# A helical minibinder on a DUF1934 domain

The binder covered a broad, largely hydrophobic face of a DUF1934 domain-containing protein from Lachnospiraceae. Strands formed the floor of this site, and loops rimmed it with a mixture of nonpolar and charged side chains. None of the binders was made or assayed; all structures and outcomes were computed.

Target sequence: MTKEVLVRIAGLHFDLKENGETDLQEAEDEKIEIVVPGQYFLKNGKHYILYEEIEESGLGVTKNTLKVTGDYRVEMKKSGVLTSYMVFEKGKKYVSSYKTPYGQMQIGTDTKELTIISEEEKIRIFVRYTLEAEDEAVAESRIRIEVVPRECAFPA

Starting binder, 69 residues: NRFEALLEYAEGLTLKELIRKMFEYVFFGGFFFSSSDDDVDDEEDEEEAEERRVFIYLVFYFLFQKMNQ

Co-folded model of the target and the binder:
Amino acid sequence: MTKEVLVRIAGLHFDLKENGETDLQEAEDEKIEIVVPGQYFLKNGKHYILYEEIEESGLGVTKNTLKVTGDYRVEMKKSGVLTSYMVFEKGKKYVSSYKTPYGQMQIGTDTKELTIISEEEKIRIFVRYTLEAEDEAVAESRIRIEVVPRECAFPA
Amino acid sequence: NRFEALLEYAEGLTLKELIRKMFEYVFFGGFFFSSSDDDVDDEEDEEEAEERRVFIYLVFYFLFQKMNQ
């Protein structure tokens, strides 16, 4: 992996998963996707990916850190207008803190699926998780993250 | 009044909808709230960007309020 990378983040949608889910929302292909430049480094056997977002009005910068540990754990930190720290590890619940200009709130995440494939020139992450507020599942999310070298090369 | 319409819309969102909006921001940042069009008019971009920023602040505000009820 090069130090300069592209980070692709894509989601399907953030709907509540009902207790009797018979419809296949997974066939829904309307998804949100971003591709941003970032920085990669390896430290103590862990992959770190840093990328920034410039607020559209030019008034601030949001900093994101993605940390990948082995094939079993992903951490995501956001620092900006919203400050958040999320941990995804299959079969585990974490209570995440979300600091906004109006105060801090706690929202739980329950990781249902986590797949991490780390190759020499590509890191691919899939996570499916539910959000919990007041001990109740309120939403489900599916996110794909892909990190590749930021090299402009044309095939021969 | 665009601000008043935006406020009314955000105030009408449920806890579930507000959580969804916040988490779309967590993963996609301000990019999610942008128009899907790549060819937006430059003279309107600043006003639209300001509206999206106001909206995300309203989402945070109402979400914090509902979670502290």

The binder's helix 2 lay across the strands, with its Phe23, Phe27 and Phe28 against the floor, while helix 3 ran along the target's Val81–Leu82 loop and Thr100–Ile107 segment. Each variant was built on the incumbent, the best design so far, and compared with it. Mutations always refer to the binder.

## Variant 1

Arg53→Asn with Phe64→Lys weakened predicted binding. Phe64 had covered the target's Tyr102 through Met105; lysine kept Met105 and hydrogen-bonded to the Gln104 backbone. Asn53 reached the target's Val81, but the pose shifted and helix 2 lost some nonpolar contacts. Position 64 may prefer an uncharged side chain.

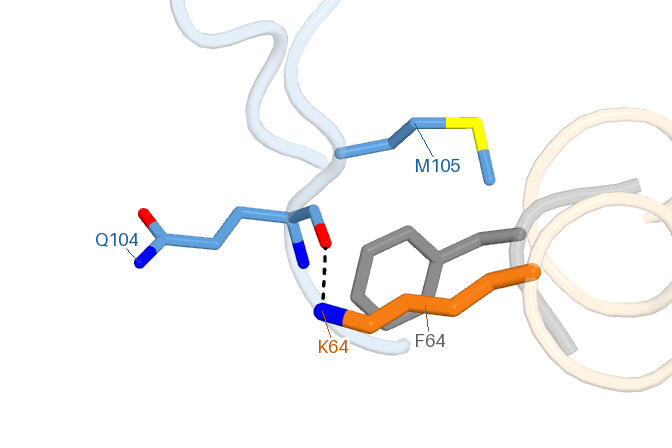
Phe64→Lys beside target Gln104 and Met105, with the old binder laid onto the new pose (old side chain gray, new orange, target residues blue). Only one of the repeated predictions is pictured each time, with dashes for its possible hydrogen bonds; only those that persist from model to model count as bonds in the text.

## Variant 2

With Met22→Ile and Phe27→Asp, the design ranked far lower. No reliable pose emerged, so the new contacts are unknown. Phe27 had sat among the target's Met76, Met86, Phe88, Tyr129 and Ile143, where burying a carboxylate would probably be costly.

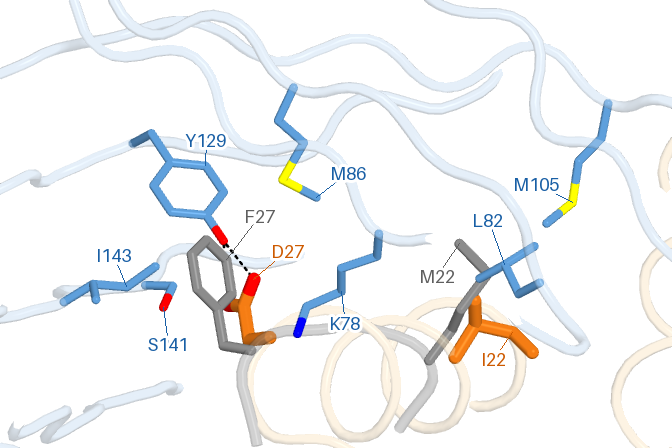
Phe27→Asp and Met22→Ile, with target Leu82, Met86, Tyr129 and Ile143.

## Variant 3

The predicted effect of Met22→Lys, Val26→Ala and Tyr61→Asn was strongly negative, and the binder could not be placed with confidence. Met22 had rested on the target's Leu82 and Tyr98, and Tyr61 on its Tyr102. All three mutations reduced hydrophobic character, which may explain the result.

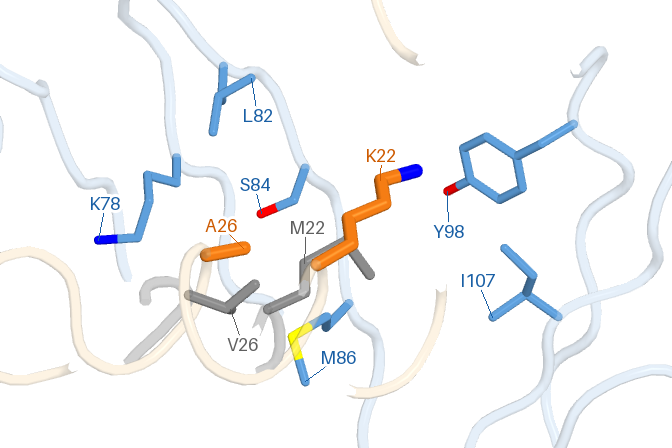
Val26→Ala and Met22→Lys near target Lys78, Leu82 and Tyr98.

## Variant 4

Glu24→Arg, Phe60→Tyr and Leu63→Val made predicted binding much weaker. Arg24 gained a salt bridge to the target's Glu30, Val63 retained its contact with Met105, and Tyr60 lost Val81. A hydroxyl might be unwelcome between those target loops, but such modest contact changes hardly explain the size of the drop.

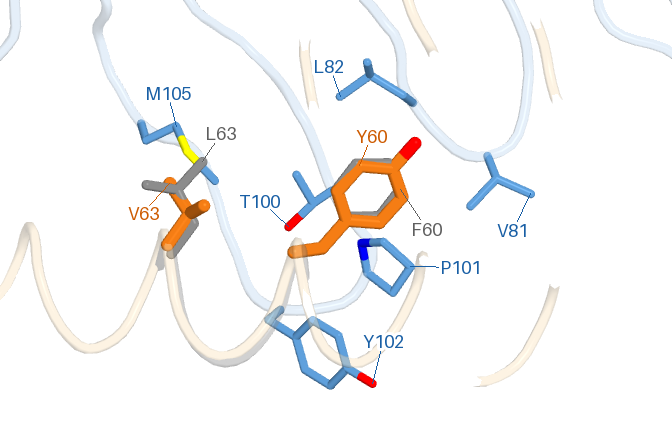
Phe60→Tyr and Leu63→Val among target Val81, Leu82, Tyr102 and Met105.

## Variant 5

Phe31→Tyr and Tyr57→Phe left the ranking essentially unchanged, and the starting design remained the incumbent. Phe57 met the same target residues as the tyrosine, Val81, Pro101 and Tyr102, suggesting that the hydroxyl was dispensable. Tyr31 stayed on the target's Ile34 and Val36 but left Glu53.

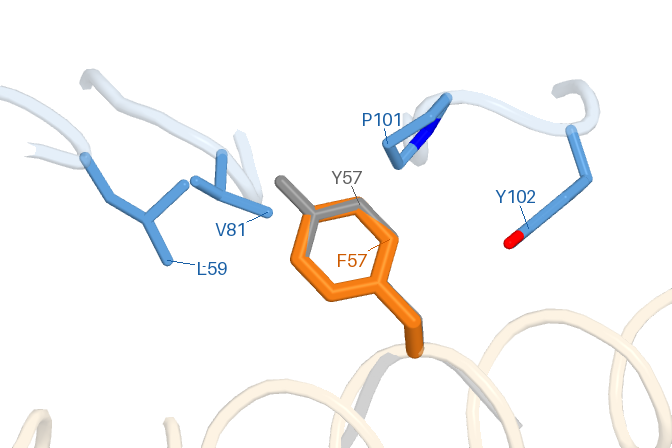
Tyr57→Phe beside target Val81, Pro101 and Tyr102.

## Variant 6

Phe27→Ile together with Phe64→Val strengthened predicted binding, and this variant became the incumbent. Both smaller side chains touched less of the target: Ile27 kept Met76 and Ile143, and Val64 kept Tyr102 and Gly103. Meanwhile, the binder's Met22 reached Met105 and its Val26 reached Ser84. Shedding bulk while staying nonpolar may have let the helices settle better, though neither mutation was tried alone.

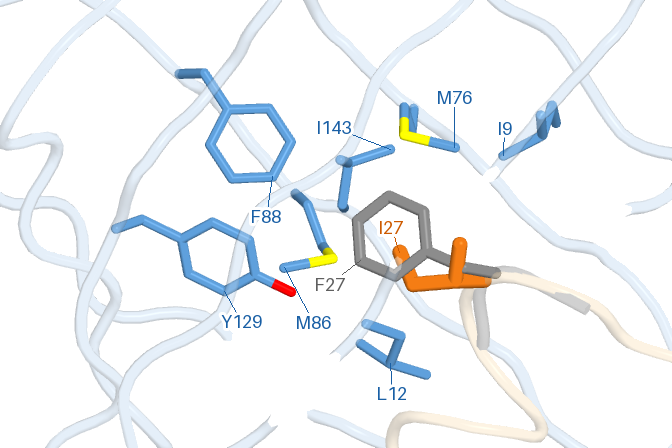
Phe27→Ile amid target Met76, Met86, Phe88, Tyr129 and Ile143.

## Variant 7

Phe28→Tyr and Met67→Leu had no appreciable predicted effect and were not kept. Tyr28 occupied much the same patch on the target's Ile9, Ala10, Ile32 and Ile34, adding a hydrogen bond to the Gly11 backbone. Leu67 still covered the target's Met105 and Ile107, as expected of a conservative exchange.

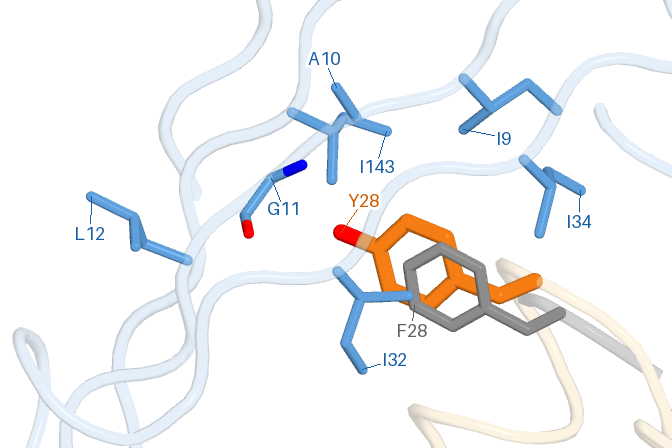
Phe28→Tyr over target Ile9, Gly11, Ile32 and Ile34.

## Variant 8

The combination of Arg20→Lys, Tyr25→Ser and Phe31→Tyr ranked lower. Tyr25 had leaned on the target's Lys78 and Leu82, whereas serine made no lasting contact. Lys20 exchanged the target's Phe14 for a salt bridge to Asp15, and Tyr31 kept Ile34 but lost Glu55. The missing packing at position 25 was a plausible cause.

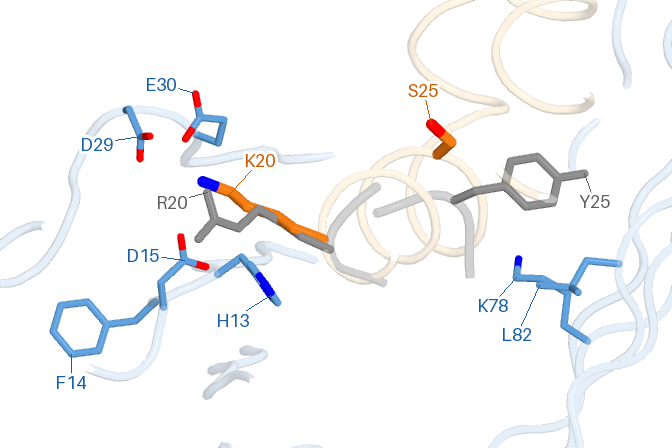
Arg20→Lys and Tyr25→Ser, with target Phe14, Asp15, Lys78 and Leu82.

## Variant 9

After Leu15→Met, Tyr25→Leu and Tyr57→Met, predicted binding was about the same, so the incumbent stood. Leu25 preserved the contact with the target's Leu82, Met57 held Pro101 and Tyr102, and Met15 only grazed Ala133. In this background, neither 25 nor 57 seemed to require a ring.

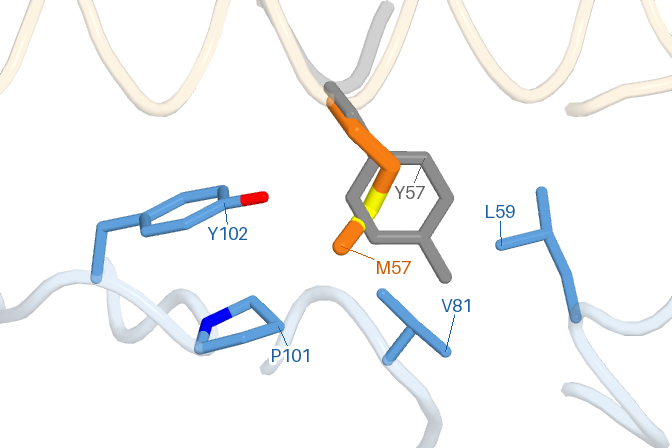
Tyr57→Met near target Val81, Pro101 and Tyr102.

## Variant 10

Phe28→Tyr, Gly30→Ala and Arg53→Val had a positive predicted effect, and all three were carried forward in a new incumbent. Arg53 had made no persistent contact, but valine nestled against the target's Glu55, Ser57, Gly58 and Leu59. The binder's Tyr25 and Ile56 also reached Leu59, and its Tyr57 hydrogen-bonded to the Gly58 backbone. Ala30 preserved a backbone hydrogen bond to the target's Glu53, while Tyr28 stayed over Ile9–Gly11. Since Tyr28 had appeared in a neutral variant, the newly engaged loop is the likelier explanation.

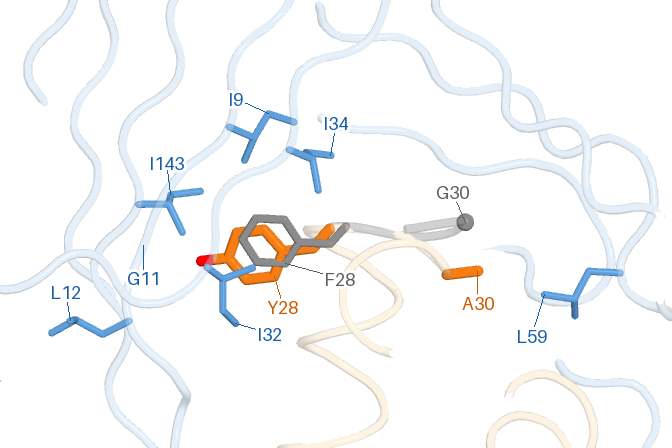
Phe28→Tyr and Gly30→Ala, with target Ile9, Gly11, Ile32 and Leu59.

## Variant 11

Glu24→Ile, Gly29→Ser and Phe32→Pro gave weaker predicted binding. Ile24 could not keep the glutamate's hydrogen bond to the target's His13, and Pro32 came away from the target's Ile32. Ser29 gained a hydrogen bond to Lys78, but the hold on the target's Glu55–Leu59 loop loosened. Replacing glycine and adding proline may both have constrained the binder's own loop.

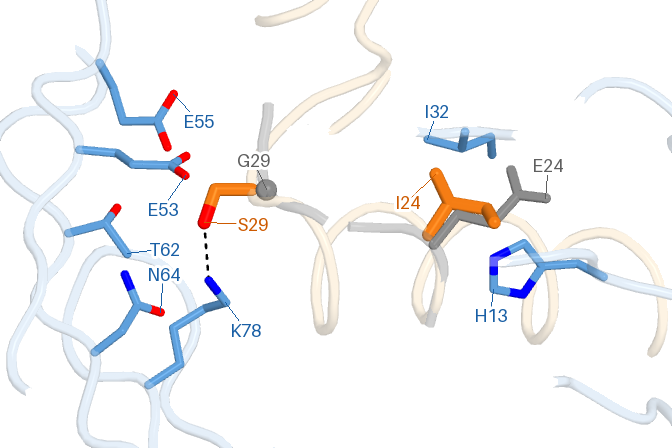
Glu24→Ile and Gly29→Ser near target His13, Ile32, Glu53 and Lys78.

## Variant 12

A variant carrying Ile19→Val, Tyr25→Ile and Tyr28→Glu ranked far lower. Glu28 abandoned the target's Ile9–Gly11 patch and hydrogen-bonded to His13 and Ser141. Val19 kept its partners, but Ile25 lost steady contact, the pose moved, and Ile27 left the target's Met76 and Ile143. A charge on the nonpolar floor may have displaced helix 2.

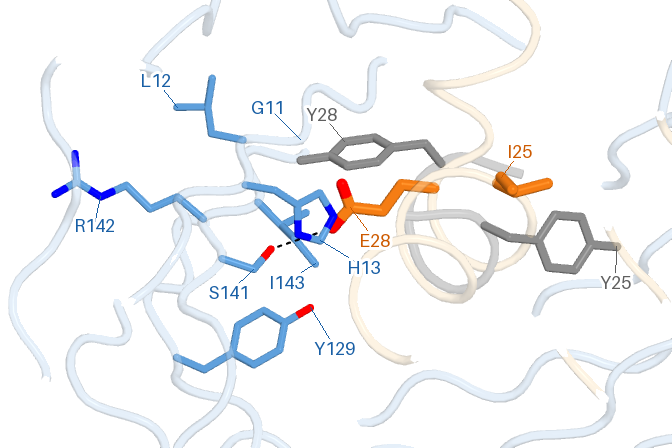
Tyr28→Glu and Tyr25→Ile, with target Gly11, His13, Ser141 and Ile143.

## Variant 13

For Phe23→Tyr with Val53→Leu, the predicted effect was sharply negative. Tyr23 kept the target's Met86, Tyr98, Ile107 and Leu131 and even hydrogen-bonded to Tyr98. Leu53 lost Glu55 and Ser57, and the binder's Ala30 lost its backbone bond. Burying a hydroxyl could have cost more than the new bond repaid, or leucine could have fitted the target loop poorly.

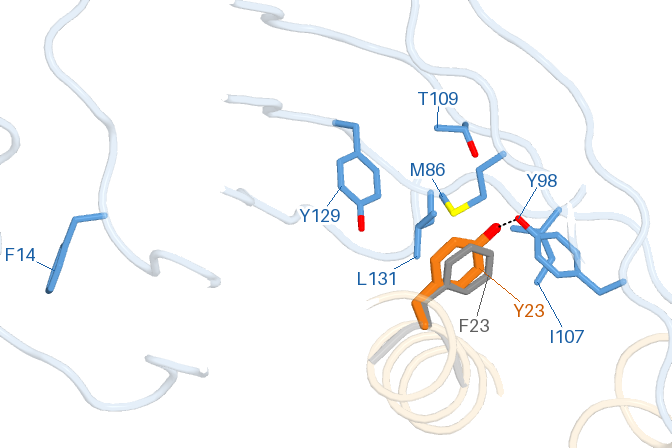
Phe23→Tyr among target Met86, Tyr98, Ile107 and Leu131.

## Variant 14

Arg20→Lys, Ala30→Lys and Ile56→Phe lowered the ranking. Lys20 again paired with the target's Asp15, and Phe56 spread from Leu59 onto Val81, Leu82 and Pro101. However, Lys30 lost the backbone bond to the target's Glu53, and Val53 slipped off Glu55 and Gly58. The added bulk may have pushed that loop away.

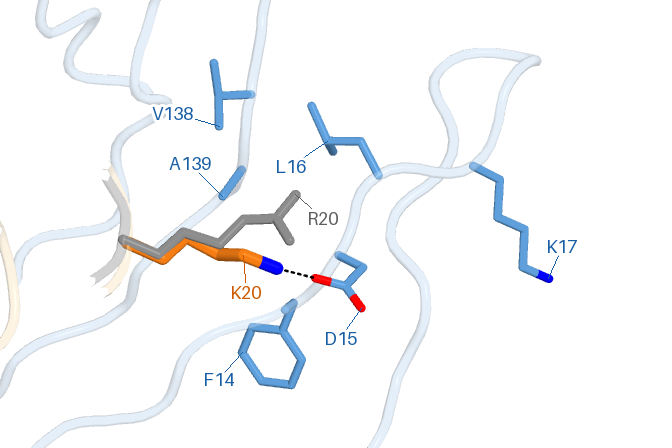
Arg20→Lys beside target Phe14, Asp15 and Ala139.

## Variant 15

With Phe23→Ile, Tyr28→Met and Tyr57→Ile, predicted binding was weaker. Ile23 no longer reached the target's Met86 or Ile107, and Met28 left Gly11 for Glu33 and Ile34. Ile57 kept only Tyr102, giving up Leu59, Val81 and the Gly58 hydrogen bond. Position 23 was probably underfilled, and Tyr57 may have mattered more once it engaged the Gly58 loop.

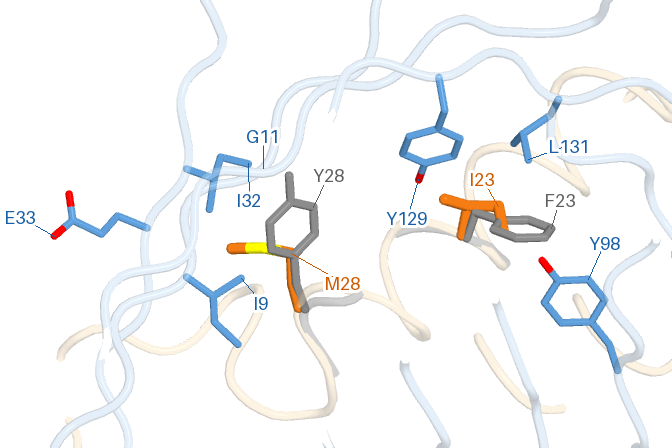
Tyr28→Met and Phe23→Ile, with target Ile9, Ile32, Tyr98 and Leu131.

## Variant 16

Leu7→Phe and Gly29→Ser had a negative predicted effect. Position 7, in helix 1, had no stable target contact with either side chain. Ser29 again hydrogen-bonded to the target's Lys78, and again Tyr25 lost Leu59 and Val53 lost Glu55. The repetition points to the serine, although an effect of Phe7 on the binder's fold cannot be excluded.

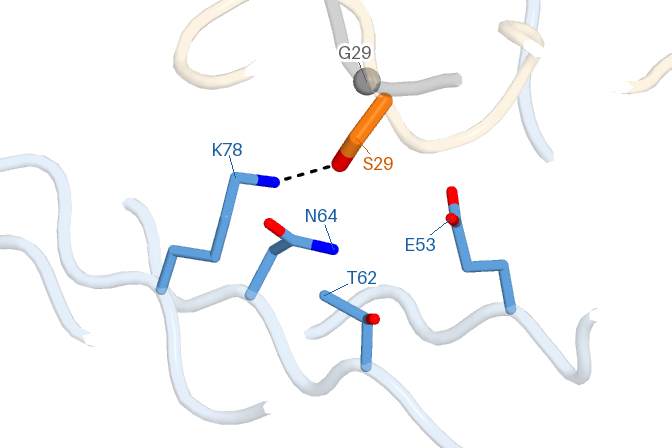
Gly29→Ser near target Glu53, Thr62, Asn64 and Lys78.

## What the target wants

Variant 10 was the best design overall. It ranked higher than the start and had a confidently predicted interface, carrying Phe27→Ile, Phe28→Tyr, Gly30→Ala, Arg53→Val and Phe64→Val.

Final binder: NRFEALLEYAEGLTLKELIRKMFEYVIYGAFFFSSSDDDVDDEEDEEEAEERVVFIYLVFYFLVQKMNQ

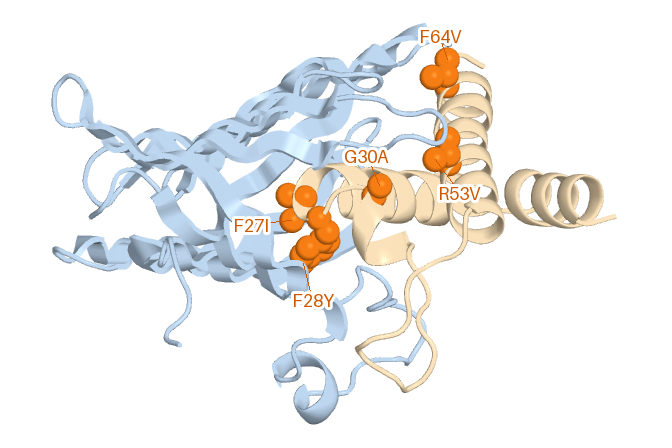
The final complex, with the target pale blue, the binder pale orange and the side chains that differ from the start as orange spheres.

Because mutations came in groups, single-position preferences remain inferences. On helix 2, the predictions favored a nonpolar face: Met22 against the target's Leu82 and Tyr98, Phe23 among Met86, Ile107 and Leu131, Ile27 on Met76 and Ile143, and an aromatic ring at 28 over Ile9–Gly11. Position 25 did best with a side chain that reached the target's Leu82, as tyrosine and leucine did.

At the rim, they favored Gly29 and Ala30 in the binder's loop, with Val53, Ile56 and Tyr57 holding the target's Glu55–Leu59 loop. Further along helix 3, Phe60 and the compact Val64 covered the target's Tyr102, while Leu63 and Met67 covered Met105.

The predictions disfavored charges at binder positions 22, 27, 28 and 64, added hydroxyls at 23 and 60, and serine at 29. New hydrogen bonds and salt bridges repeatedly appeared in variants that ranked lower, so they seemed a poor trade for well-fitted hydrophobic packing.